User: The target is competence/damage-inducible protein A from Pseudomonadota, possibly a single domain of it. The binder is a nanobody. Both are numbered sequentially along the chains shown.
Target sequence: MPGTRIKKEETHSMNPTAAVIIIGNEILSGRTEDTNISHIARRLSDVGIALIECRVVRDREDEIIEAVNALRTKYSYVFTTGGIGPTHDDITIPSLAKAFGVAVERNIQVESKLREHYASRTNASNLRMADFPAGASVVWHGEQFAPGCIMENVIVLAGLPRVMHIMLEAALPMLQHGQPTHTRQVDVWAYESQIAEGLETVQNQFPNLDIGSYPYKIDGRVGTALVARGTNAAEVEAAFDAISDMLANVGAEVRAA
Starting binder sequence: QVQLVESGGSLVQPGGSLRLSCAASGRTDSIYAMGWFRQAPGKEREFVAAIIWSTGSTNYADSAKGRFTLSRDNTKNTVYLQMNSLKPDDTAVYYCAARLYAGRHRRPEQYDYWGQGTQVTVSS
Where does the binder sit?

Model: On a mixed surface of the target. Loops supply Ala134 to Ser137, Glu152, Asn153, Leu175 and Gln176; helices supply Arg72, Thr73, Pro173 and Met174; strands supply Tyr77 and Ile150. Structures and outcomes here are all computed expectations from a prediction model, not measurements, and real binding may differ.

User: The first candidate has leucine in place of Tyr32 in CDR1 and asparagine in place of Asp112 in CDR3. The binder's Tyr32 hydrogen-bonds to the backbone of the target's Glu152, while Asp112 only grazes target Arg5, Ile6 and Lys8. What happens?

Model: It comes out ahead in the prediction, so both swaps carry forward into the parent. Leu32 now rests against target Met174, and the pose shifts: binder Ile52 gains contact with Gly135 and Ser137, and Ser57 hydrogen-bonds to the backbone of Gly135. Ala102 loses its backbone bond to Tyr77. A greasy leucine plausibly suits Met174, but the two swaps are not separated.

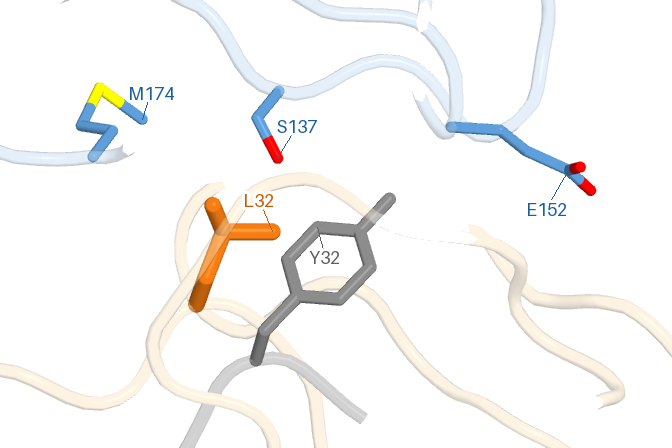
Leucine in place of binder Tyr32, with the old side chain gray, the new one orange and target residues Ser137, Glu152 and Met174 blue. Throughout, dashed lines are the polar contacts of just the one model drawn; the discussion ignores those that don't recur across predictions.

User: Next, tyrosine in place of Ser57 in CDR2, plus leucine in place of Gly103 in CDR3. Ser57 holds the backbone of target Gly135, and Gly103 pairs backbone to backbone with Glu152.

Model: This candidate is far inferior by the score, and the parent stays. The model settles on no reliable placement, so there are no new contacts to read. Both swaps add bulk where a small residue sat close to the target, which may be the trouble; which one matters more is unresolved.

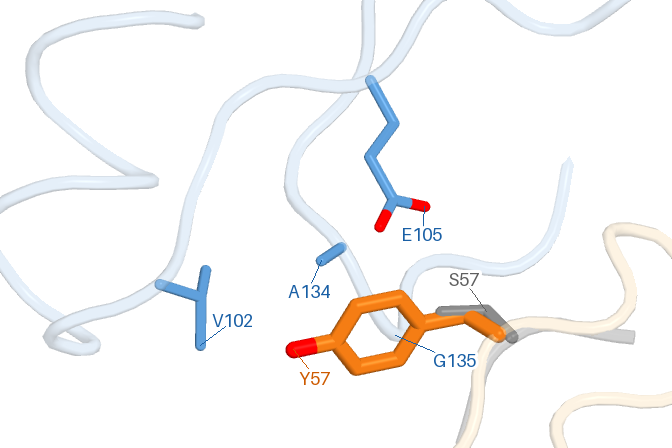
Tyrosine in place of binder Ser57, laid onto the parent's pose near target Val102, Glu105, Ala134 and Gly135.

User: What about tyrosine in place of Leu32, with proline in place of Tyr101 in CDR3? Leu32 lies against Met174; Tyr101 covers Met174, Leu175 and Gln176.

Model: It comes out behind in the prediction, and neither swap is kept. Tyr32 again bonds to the backbone of Glu152, but Pro101 reaches only Leu175 and Gln176. The pose shifts too: Ser54 bonds to Ser137 and Ala102 to Tyr77, while the Gly135 contacts of Ile52 and Ser57 disappear. Proline's smaller, non-aromatic side chain may cover less of the site, though the change at 32 could contribute.

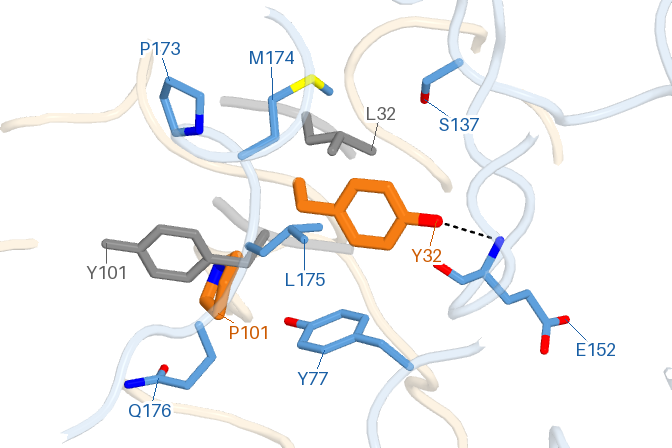
Proline in place of binder Tyr101 and tyrosine in place of Leu32, with target Tyr77, Ser137, Glu152, Pro173, Met174, Leu175 and Gln176.

User: Now glutamate in place of Tyr101 and lysine in place of Gly103. The parent has the aromatic ring over Met174, Leu175 and Gln176, and glycine paired with the backbone of Glu152.

Model: By the score it is far inferior, so the parent is unchanged. Again the model finds no dependable pose. Glutamate puts a charge where an aromatic side chain met Met174 and Leu175, a likely mismatch, but the lysine arrives with it and the blame can't be divided.

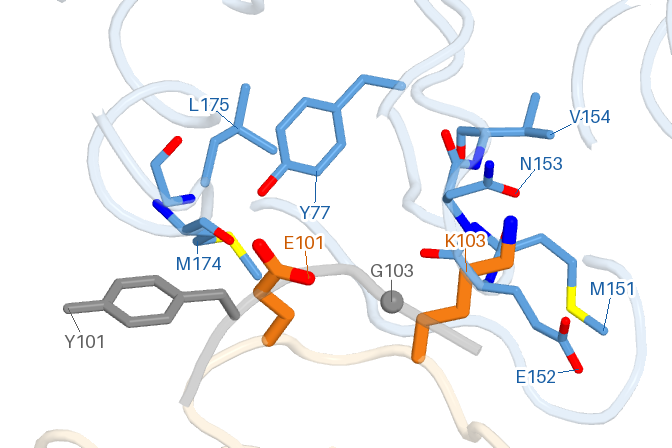
Glutamate in place of binder Tyr101 and lysine in place of Gly103, laid onto the parent's pose near target Tyr77, Met151, Glu152, Asn153, Val154, Met174, Leu175 and Gln176.

User: Consider a single swap in CDR2: tyrosine in place of Ile52, which touches target Gly135, Ala136 and Ser137.

Model: The candidate comes out behind, and Ile52 stays. Tyr52 keeps contact with Gly135 alone, and the bonds from Ser57 and His105 to that residue's backbone are lost. The larger side chain probably disturbs this close-fitting loop contact.

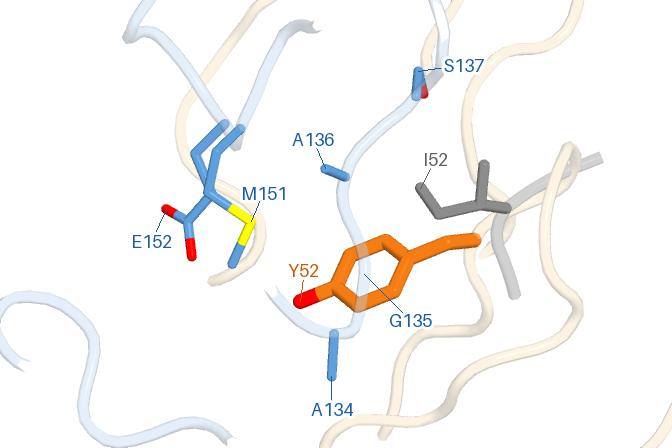
Tyrosine in place of binder Ile52, with target Ala134, Gly135, Ala136, Ser137, Met151 and Glu152.

User: And methionine in place of Ile52, together with tyrosine in place of Gly103? The old residues are the same isoleucine against Gly135 to Ser137 and the glycine paired with Glu152.

Model: Far inferior by the score; the parent holds. No trustworthy pose emerges, so neither new side chain has contacts to interpret. The large residue at 103 may be what the interface cannot accommodate, but this pair alone doesn't prove it.

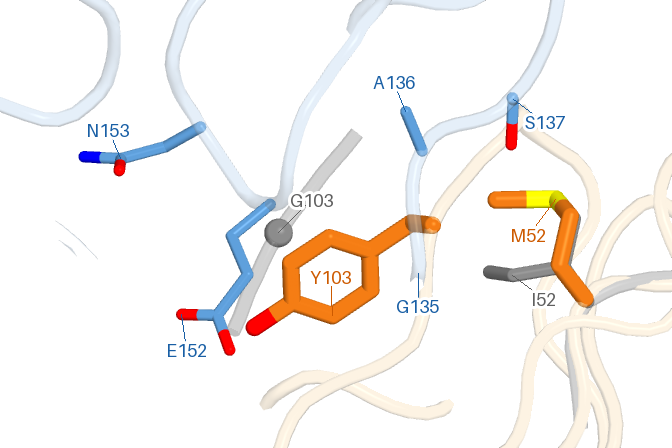
Tyrosine in place of binder Gly103 and methionine in place of Ile52, laid onto the parent's pose near target Gly135, Ala136, Ser137, Glu152 and Asn153.

User: Try aspartate in place of Ser54, also in CDR2. In the parent, this serine has no lasting contact with the target.

Model: The prediction puts it level with the parent, which is retained. Asp54 merely grazes target Val138 and Trp140. With so little contact before or after, a small effect is unsurprising.

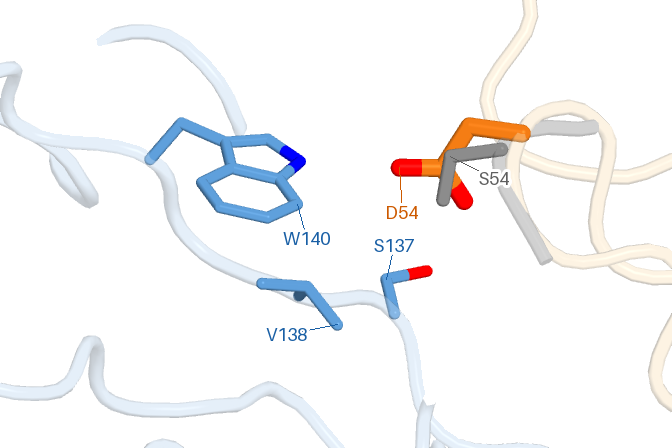
Aspartate in place of binder Ser54, with target Ser137, Val138 and Trp140.

User: Back to CDR3, with serine in place of Tyr101 and nothing else altered. The tyrosine covers Met174, Leu175 and Gln176.

Model: It comes out far behind in the prediction, so Tyr101 remains. Ser101 touches only Leu175. Because this swap stands alone, the loss belongs to it: a small polar side chain likely cannot replace the tyrosine's broad contact.

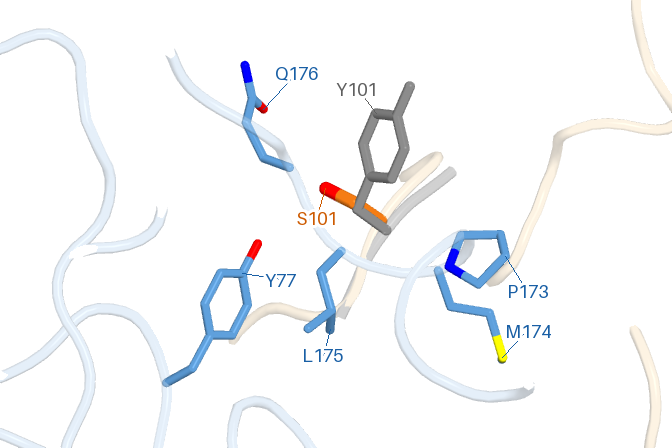
Serine in place of binder Tyr101, with target Tyr77, Pro173, Met174, Leu175 and Gln176.

User: Suppose leucine replaces Tyr101 while alanine replaces Ile52. Tyr101 has the same three target neighbors, and Ile52 still touches Gly135, Ala136 and Ser137.

Model: This one is inferior by the score and is not adopted. Leu101 still reaches Met174, Leu175 and Gln176, but Ala52 meets only Gly135, and His105 loses its bond to that glycine's backbone. Less bulk at 52 may weaken the fit, though leucine's lack of an aromatic ring could matter as well.

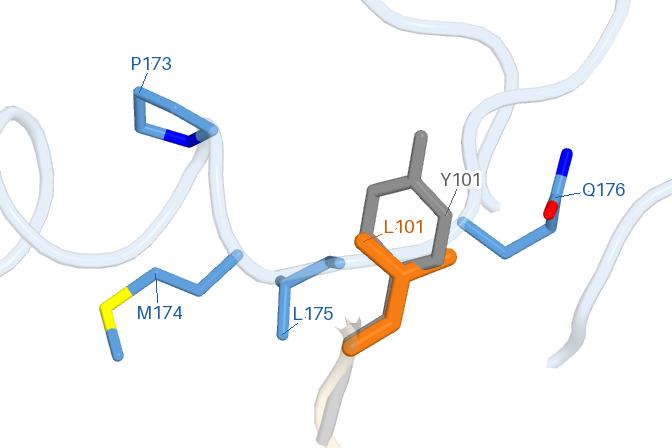
Leucine in place of binder Tyr101, with target Pro173, Met174, Leu175 and Gln176.

User: Next, threonine in place of Ile52 and glutamine in place of Arg104 in CDR3. Ile52 touches Gly135 to Ser137; Arg104 hydrogen-bonds to the backbone of target Arg72.

Model: The candidate comes out ahead, and both swaps join the parent. Thr52 touches Gly135 and bonds to its backbone; Gln104 keeps the bond to Arg72's backbone and lies against Asn153. As the pose shifts, His105 trades its Gly135 bond for one from its own backbone to Glu152. Threonine's small, polar side chain plausibly suits Gly135, but the pair shares the credit.

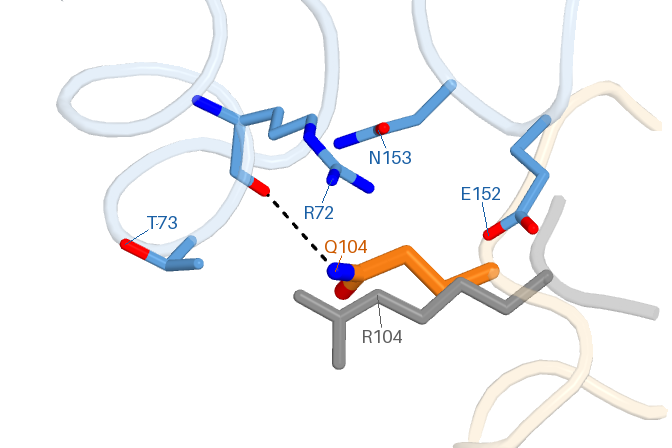
Glutamine in place of binder Arg104, with target Arg72, Thr73, Glu152 and Asn153.

User: What do glycine in place of Ser54 and leucine in place of Arg107 do? Ser54 now grazes Ser137, and Arg107, in CDR3, has no stable target contact.

Model: Together they are inferior by the score, leaving the parent as it was. Neither Gly54 nor Leu107 makes a lasting contact. Losing so faint a touch at Ser137 hardly accounts for the drop, so the contacts leave it unexplained.

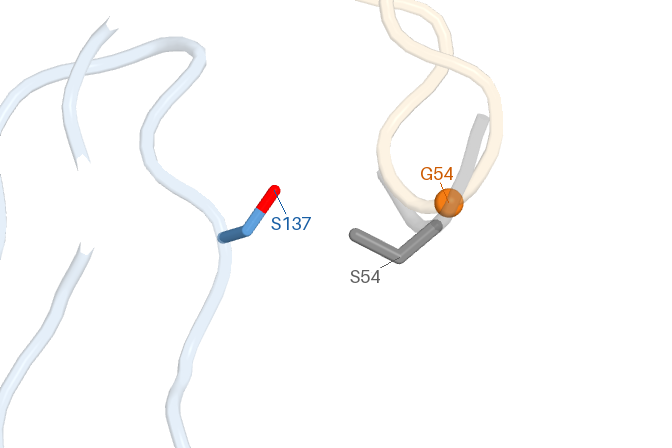
Glycine in place of binder Ser54, with target Ser137.

User: Now methionine in place of Arg99, near the start of CDR3. The arginine just brushes target Glu152.

Model: It comes out ahead in the prediction, and Met99 is carried forward. Yet Met99 has no steady contact with the target. The gain is this swap's own, but the listed contacts don't show where it comes from.

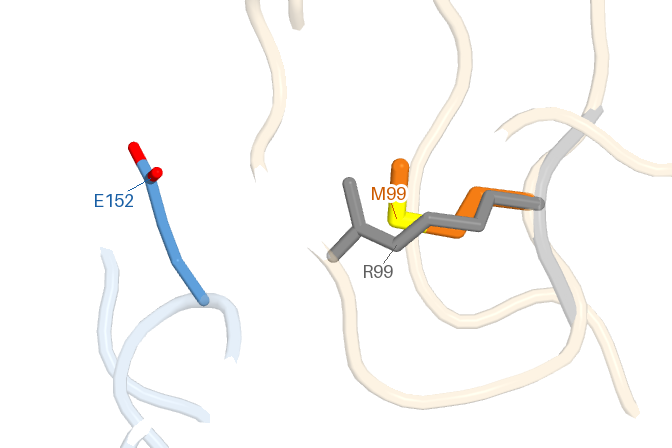
Methionine in place of binder Arg99, with target Glu152.

User: How about glutamate in place of Thr55 in CDR2 and leucine in place of Tyr101? Thr55 brushes Ala136, while Tyr101 covers Met174, Leu175 and Gln176.

Model: Far behind, so both are dropped. Leu101 keeps only Gln176, and Glu55 grazes Asn107 and Ala136. Elsewhere, Thr52 loses its bond to Gly135, Ala102 its contact with Tyr77, and His105 its backbone bond to Glu152. Leucine lacks tyrosine's aromatic ring and may anchor the loop less well, but the added charge at 55 could share the blame.

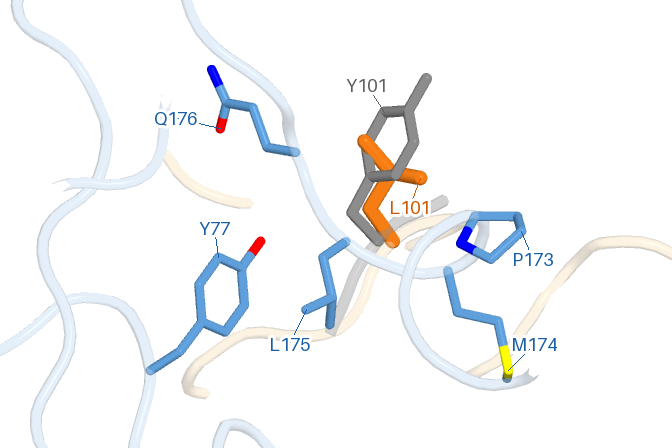
Leucine in place of binder Tyr101, with target Tyr77, Pro173, Met174, Leu175 and Gln176.

User: Then isoleucine in place of both Leu100 and Ala102 in CDR3. Leu100 has no steady contact; Ala102 touches Tyr77 and Ile150 and pairs backbone to backbone with Met174.

Model: By the score, this is far inferior, and the parent stands. Ile102 keeps that pairing and touches more: Tyr77, Ile150, Asn153, Met174 and Leu175. Ser54 also gains a bond to Ser137. But Tyr101 loses Met174, and Gly103 loses its pairing with Glu152. The bulkier residue at 102 may displace its neighbors, although Ile100 changes too.

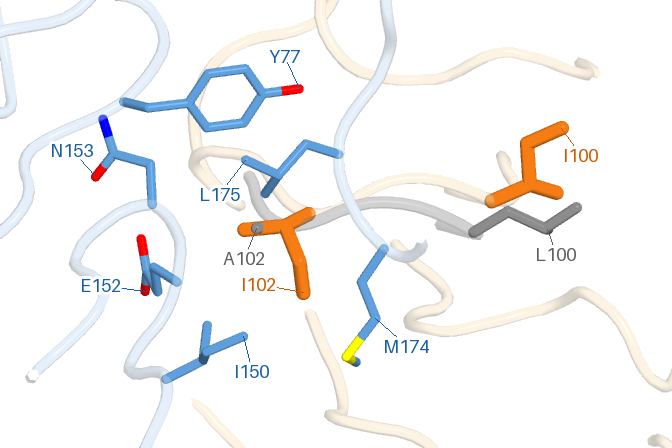
Isoleucine in place of binder Ala102 and Leu100, with target Tyr77, Ile150, Glu152, Asn153, Met174 and Leu175.

User: Which design is best overall, and how does it compare with the start?

Model: The parent carrying Leu32, Thr52, Met99, Gln104 and Asn112 is the best, and it is far superior to the start by the score. Its interface is predicted with confidence.
Final binder sequence: QVQLVESGGSLVQPGGSLRLSCAASGRTDSILAMGWFRQAPGKEREFVAAITWSTGSTNYADSAKGRFTLSRDNTKNTVYLQMNSLKPDDTAVYYCAAMLYAGQHRRPEQYNYWGQGTQVTVSS

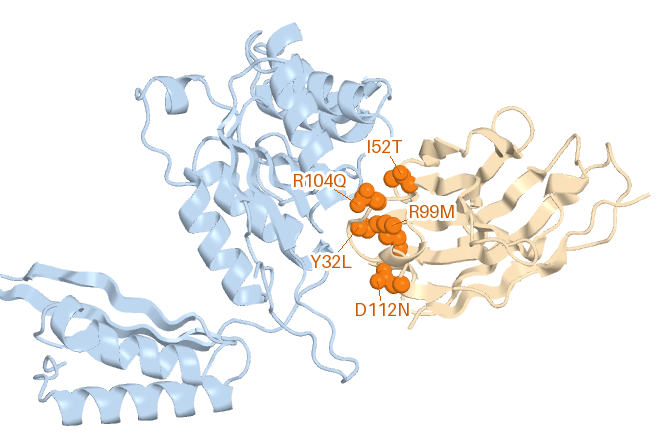
The whole final complex, with the target pale blue, the binder pale orange and the side chains that differ from the start shown as orange spheres.

User: So what does this target want from a binder?

Model: The predictions favor a CDR3 anchored by an aromatic residue at 101, over Met174, Leu175 and Gln176. Serine there is far behind on its own; proline, glutamate and leucine also fall behind, though always alongside another swap. Keep 103 as glycine, paired with Glu152's backbone: every larger replacement fails, again in pairs. Small alanine at 102 looks safer than isoleucine, with the same caution.

At 104, glutamine holds Arg72's backbone without arginine's charge. In CDR2, a small polar threonine at 52 suits Gly135, and Ser57 adds a bond to the same backbone; tyrosine at 52 is unfavorable on its own. In CDR1, leucine at 32 fits beside Met174, though its benefit is never isolated. Position 54 tolerates aspartate, and methionine at 99 helps for reasons the contacts don't reveal. Above all, avoid trading the tyrosine at 101 for something small, or crowding the tight backbone pairing at 103; more contacts alone don't guarantee a better prediction.